The target was a bacterial RNA-binding S4 domain-containing protein: MSRLYNVDFLPQRHGDTEFIELLRAMIKLDQFLKLMGVAATGGQAKVMIQGGEVEVNGELETRRKRQLAEGDKVTVDGQTFEVNYDELNDD

The starting nanobody, numbered sequentially, was: QLQLVESGGGLVQAGGSMRLSCAASGTISDYDMGWHRQAPGKQRELVAKITIGIKVYDDSVKGRFTISRDNTKNTVYLQMNSLKVEDTAVYYCAAQSYGAVEWEYWGQGTQVTVSS

All structures and binding changes described here were predicted, not measured.

## Trial 1

Y57M replaced the binder's CDR2 Tyr57, which made a backbone hydrogen bond with target Glu82 and lay against Asn84. The variant was predicted to associate less readily than the starting design. It could not be placed reliably, perhaps because flexible methionine supported the strand pairing less well than a ring.

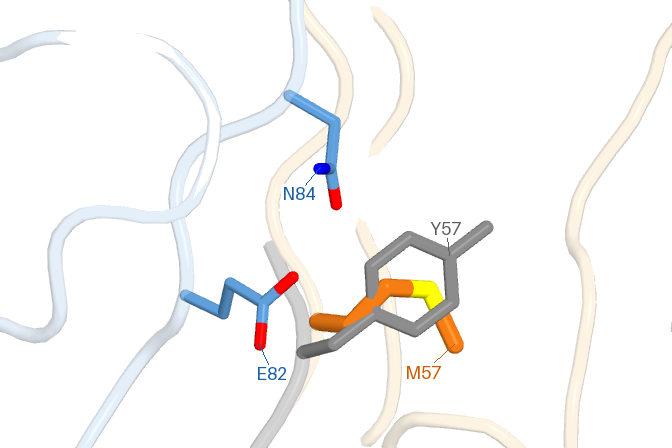
Y57M near target Glu82 and Asn84, with the old side chain gray, the new orange and target residues blue. Only one of the repeated predictions is pictured each time, with dashes for its possible hydrogen bonds; the discussion ignores those that don't recur across predictions.

## Trial 2

I52P changed a binder residue without steady contacts, while K55I removed a lysine that paired backbones with target Asn84, touched Asp86 and salt-bridged Asp90. Predicted association deteriorated. No dependable pose emerged, and losing a positive charge beside an acidic loop was one possible cause.

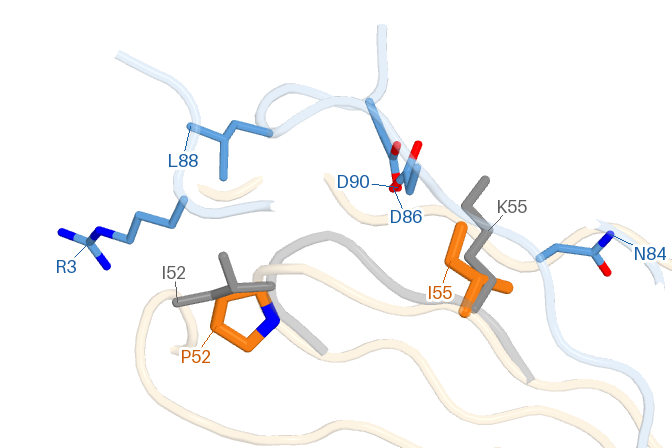
I52P and K55I overlaid on the earlier pose, near target Asn84, Asp86 and Asp90.

## Trial 3

Y57H put a smaller ring where the binder's tyrosine met target Glu82 and Asn84. Its modelled binding underperformed the starting design. The placement was uncertain, but apparently a ring alone could not replace tyrosine.

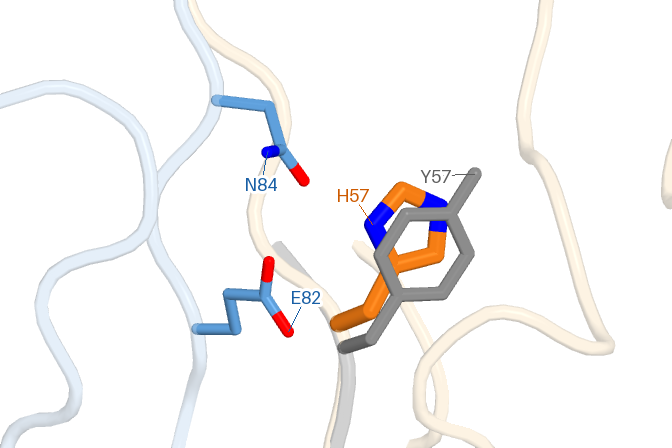
Y57H near target Glu82 and Asn84.

## Trial 4

I52Y, K55N and Y57A changed the binder's noncontacting Ile52, its lysine bridging to target Asp90 and its ring against Asn84. The variant was predicted to associate less readily than the start. No convincing complex formed, plausibly because two contacting side chains were shortened together.

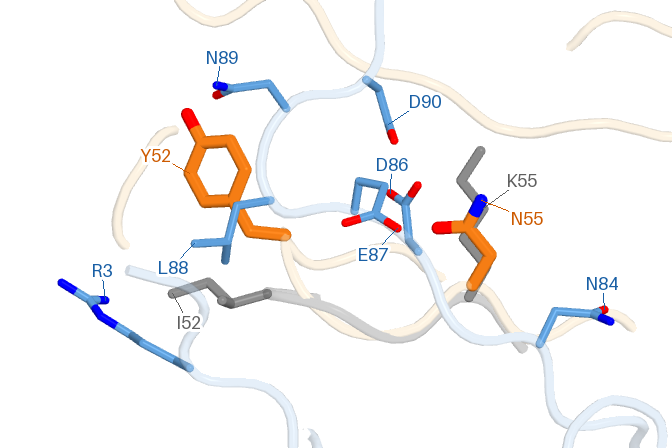
I52Y and K55N overlaid on the earlier pose, near target Asn84, Asp86 and Asp90.

## Trial 5

I52P alone replaced the binder isoleucine that lacked a steady partner. Predicted association improved, and the mutation was kept. Pro52 only grazed target Tyr5, Val7 and Asn89, while binder Leu46 gained a backbone hydrogen bond to target Gln79. Proline probably helped by stiffening CDR2, and the result pointed to K55I as the problem in trial 2.

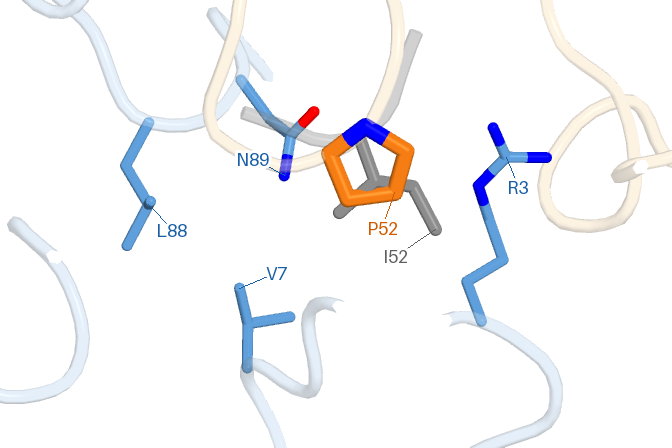
I52P near target Val7 and Asn89.

## Trial 6

T51A, K55I and V56A altered the binder's contacts with, respectively, target Leu35, Asn84 and Asp90, and the Phe32, Met36 and Phe81 patch. Modelled binding fell far below the best design so far. There was no reliable pose, but uncovering that hydrophobic patch may have compounded the loss of lysine.

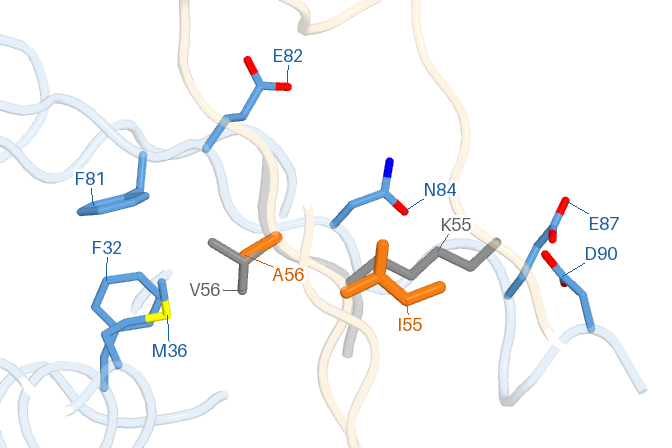
K55I and V56A overlaid on the earlier pose, near target Phe32, Phe81 and Asp90.

## Trial 7

T51L enlarged the binder threonine resting on target Leu35. The variant was predicted to associate far less readily. It found no clear placement, suggesting too little room for leucine despite the hydrophobic neighbour.

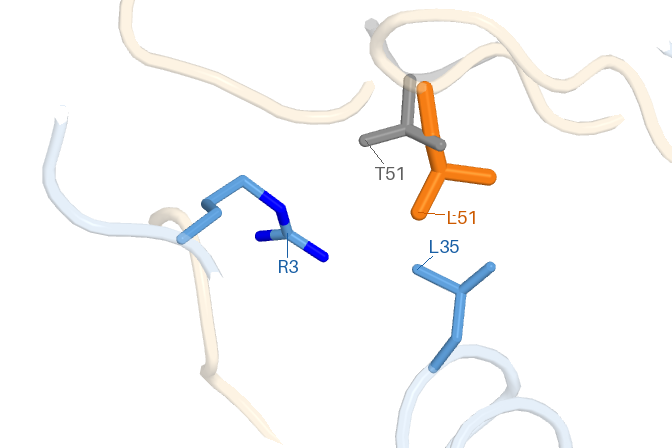
T51L overlaid on the earlier pose, near target Arg3 and Leu35.

## Trial 8

V56R changed the binder valine on the target's hydrophobic patch, Y57N the tyrosine paired with target Glu82, and G99W a CDR3 glycine without steady contacts. Predicted association deteriorated sharply. The complex was poorly defined, and forcing arginine's charge among nonpolar residues was a plausible, though unisolated, cause.

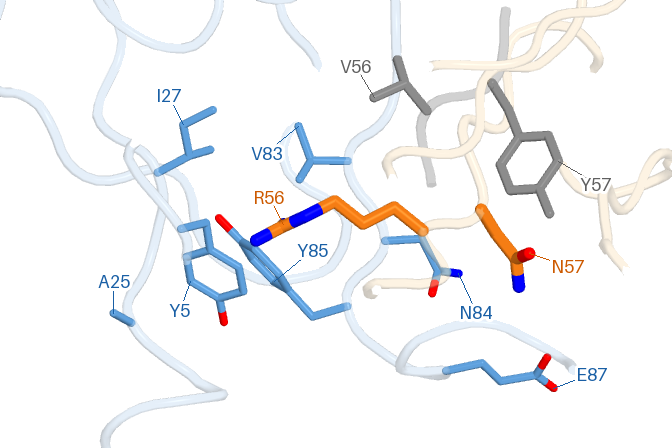
V56R and Y57N overlaid on the earlier pose, near target Val83, Asn84 and Tyr85.

## Trial 9

K55I again removed the lysine bridging to target Asp90, V101P replaced a CDR3 valine touching target Ala40, and E104D shortened a noncontacting glutamate. Modelled binding greatly underperformed the best design so far. No trustworthy pose remained, and proline may have distorted CDR3 on top of the lysine loss.

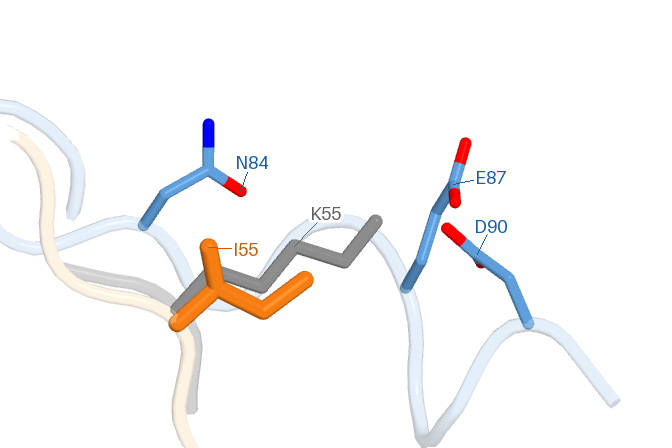
K55I overlaid on the earlier pose, near target Asn84 and Asp90.

## Trial 10

T51A trimmed the binder threonine on target Leu35, and Y98R replaced a tyrosine lying against target Arg3. The variant was predicted to associate more readily, so both were kept. Ala51 only brushed Leu35 and Arg98 had no steady partner, but binder Ile54 gained contact with target Val83. CDR2 may have settled better, though neither mutation was tested alone.

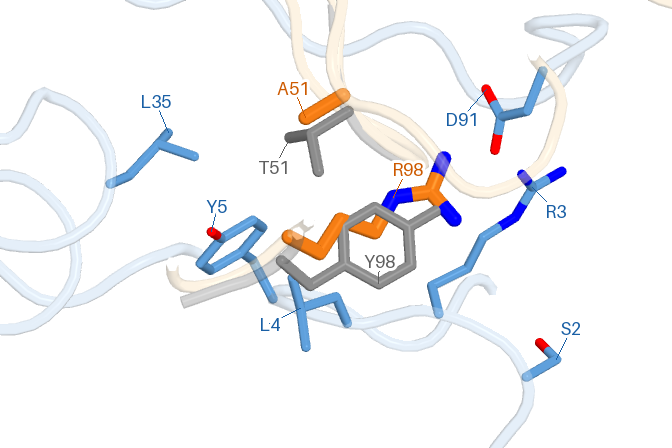
T51A and Y98R near target Arg3 and Leu35.

## Trial 11

D58H replaced a binder aspartate hydrogen-bonded to target Gln79. Predicted association improved, and the mutation was carried forward. Binder His58 and Leu46 both now lay against target Phe81, whose aromatic surface probably suited a ring better than a carboxylate.

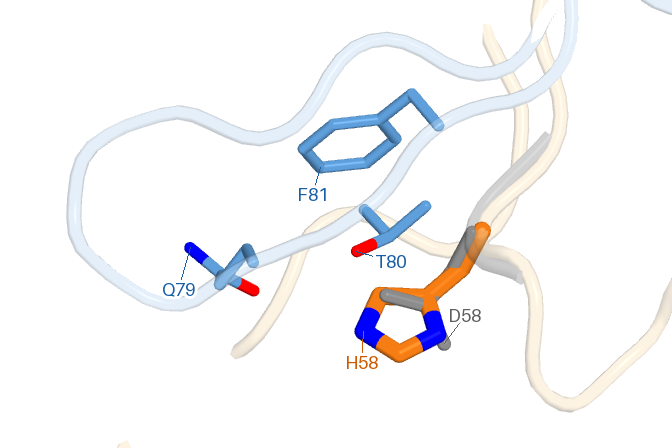
D58H near target Gln79 and Phe81.

## Trial 12

D32N changed a CDR1 aspartate grazing target Leu35, K49V a lysine that touched Leu35 and hydrogen-bonded to its backbone, and V101Y a valine on target Gly37 and Ala40. Modelled binding outperformed the best design so far, and all three stayed.

In a shifted pose, binder Asn32 and Val49 sat against target Leu35, and Tyr101 against target Lys34. Binder Leu46 reached target Met36 and Gln96 hydrogen-bonded to Leu35's backbone, while Tyr57 lost its contact with target Asn84. Removing two charges around a hydrophobic leucine may have contributed.

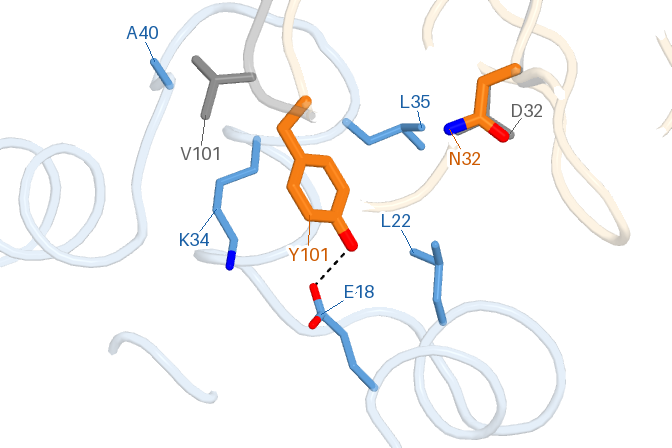
V101Y and D32N near target Lys34 and Leu35, with the old binder overlaid on the new pose.

## Trial 13

V49A shrank the binder valine on target Leu35, I50N changed a noncontacting isoleucine, and Y101H replaced the ring on target Lys34. The variant was predicted to associate less readily. Ala49 and Asn50 made no steady contacts, and His101 touched target Ala40 instead. Binder Ala51 gained Leu35, but Ile54 lost target Val83, so looser packing was a likely explanation.

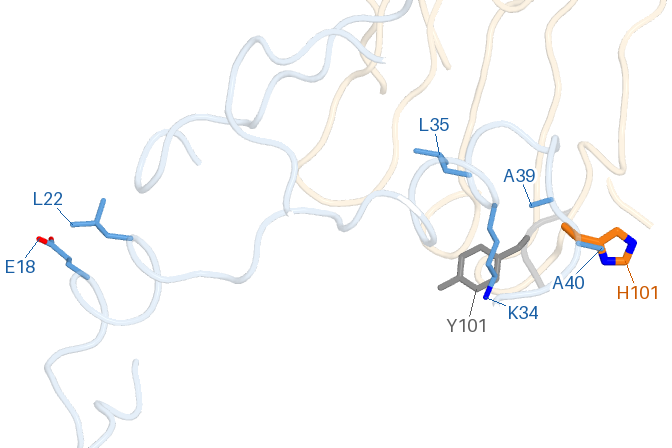
Y101H near target Lys34 and Ala40.

## Trial 14

I54L reshaped the binder side chain nestled against target Ile27, Val83 and Tyr85. Predicted association held about level, and isoleucine stayed. Leu54 retained only Tyr85, and binder Asp59 lost its packing against target Lys73. Those losses did not explain the tie, though staying hydrophobic may have sufficed.

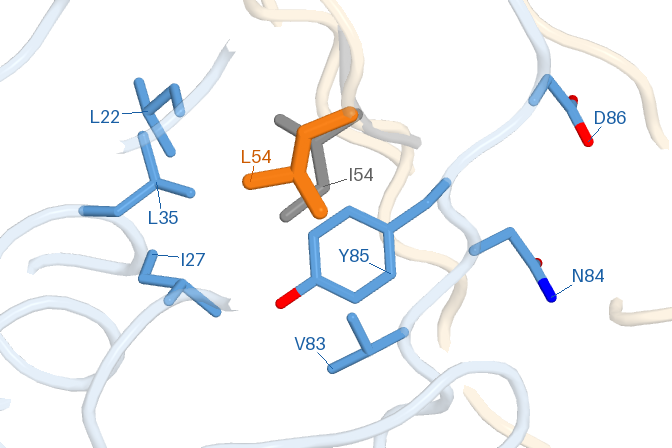
I54L near target Ile27, Val83 and Tyr85.

## Trial 15

Y101F removed the hydroxyl from the binder ring on target Lys34. Modelled binding paralleled the best design so far, which kept its tyrosine. Phe101 still met Lys34 and added target Ala40 and Thr41, suggesting that the hydroxyl was dispensable.

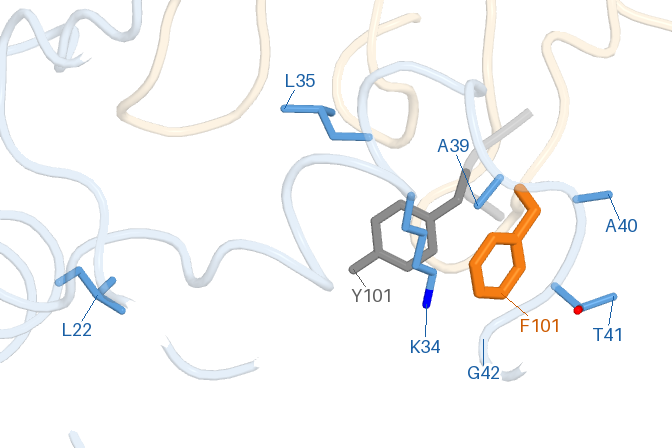
Y101F near target Lys34, Ala40 and Thr41.

## Trial 16

K55I replaced a binder lysine that now only paired backbones with target Asn84, and W103D a tryptophan hydrogen-bonded to target Met36's backbone. The variant was predicted to associate less readily. Ile55 kept the pairing and touched target Asp86, but Asp103 made no steady contact. The pose shifted, breaking the binder's Gln96 bond to target Leu35 and its Tyr101 contact with target Lys34. Losing tryptophan's hydrogen-bond donor may have unseated CDR3.

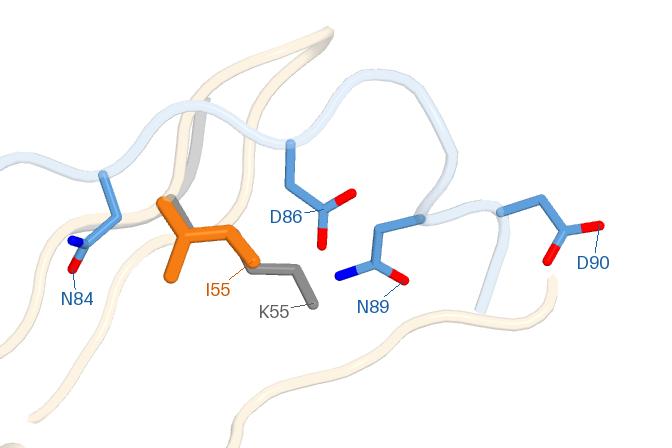
K55I near target Asn84 and Asp86.

## Trial 17

I54K put a charge where the binder met target Ile27, Val83 and Tyr85, while Y101H changed the ring on target Lys34. Predicted association deteriorated severely. No reliable pose emerged, unlike with His101 in trial 13, so lysine in a hydrophobic site was the likelier culprit.

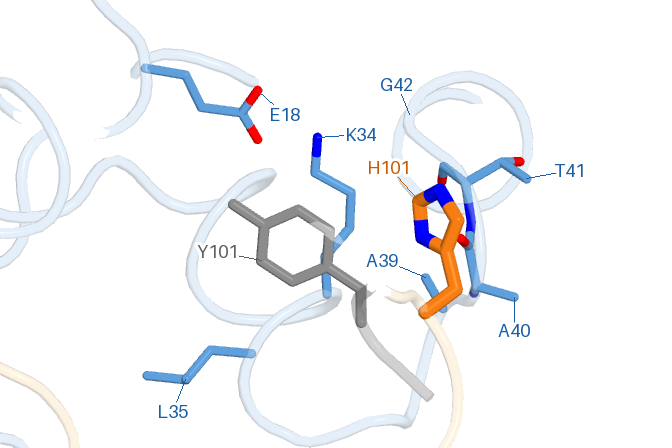
Y101H overlaid on the earlier pose, near target Lys34 and Ala40.

## Trial 18

G53R and K55M changed binder residues pairing backbones with target Asp86 and Asn84, while I54F enlarged the isoleucine on target Ile27, Val83 and Tyr85. Modelled binding underperformed the best design so far. Both backbone bonds survived, Met55 touched Asn84 and Asp86, and Phe54 traded Val83 for target Leu35. Binder Asp59 lost its packing on target Lys73, and Arg53 pressed against target Arg24, suggesting charge repulsion.

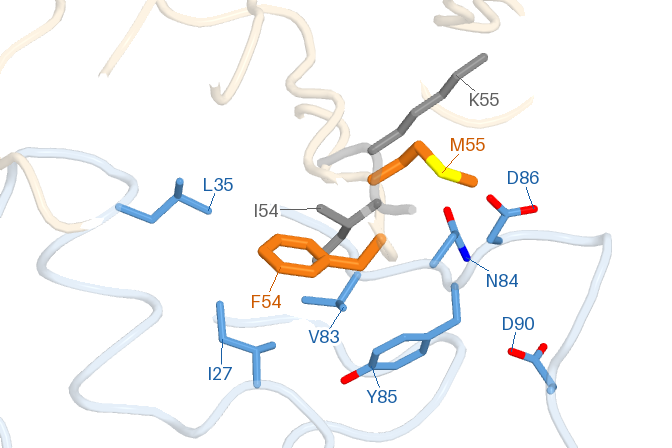
I54F and K55M near target Ile27, Leu35, Tyr85 and Asp86.

## What the predictions favored

The best design came from trial 12 and was predicted to bind far better than the start. It carried D32N, K49V, T51A, I52P, D58H, Y98R and V101Y: QLQLVESGGGLVQAGGSMRLSCAASGTISDYNMGWHRQAPGKQRELVAVIAPGIKVYHDSVKGRFTISRDNTKNTVYLQMNSLKVEDTAVYYCAAQSRGAYEWEYWGQGTQVTVSS

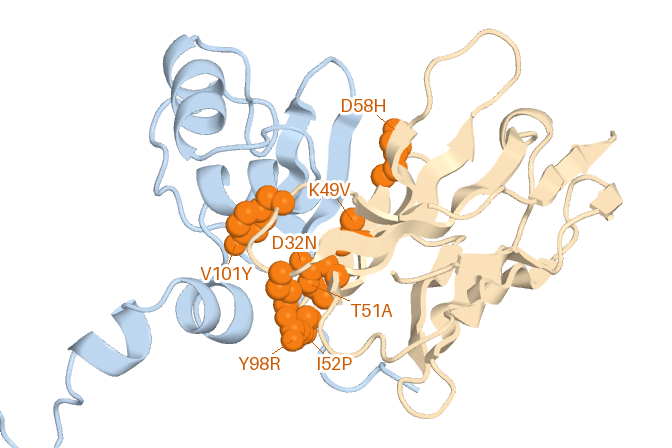
The final complex, with the target pale blue, the binder pale orange and mutated side chains as orange spheres.

The predictions favored a binder whose Gly53, Lys55, Tyr57 and Asp59 paired backbones with target Asp86, Asn84, Glu82 and Thr80, with salt bridges from binder Asp59 and Lys62 to target Lys73 and Glu82. Along that binder segment they preferred proline at 52, aliphatic residues at 54 and 56 for the target's hydrophobic patches, and histidine at 58 against target Phe81.

Around target Lys34, Leu35 and Met36, the favored binder had uncharged residues at 32 and 49, a small one at 51, leucine at 46, tyrosine or phenylalanine at 101, and hydrogen-bond donors at Gln96 and Trp103.

The predictions disfavored leucine at binder position 51, isoleucine at 55 and the tested replacements of Tyr57. Positive charges at 53, 54 or 56, alanine at 49 or 56, and aspartate at 103 also looked worth avoiding, although that evidence came only from combined mutations.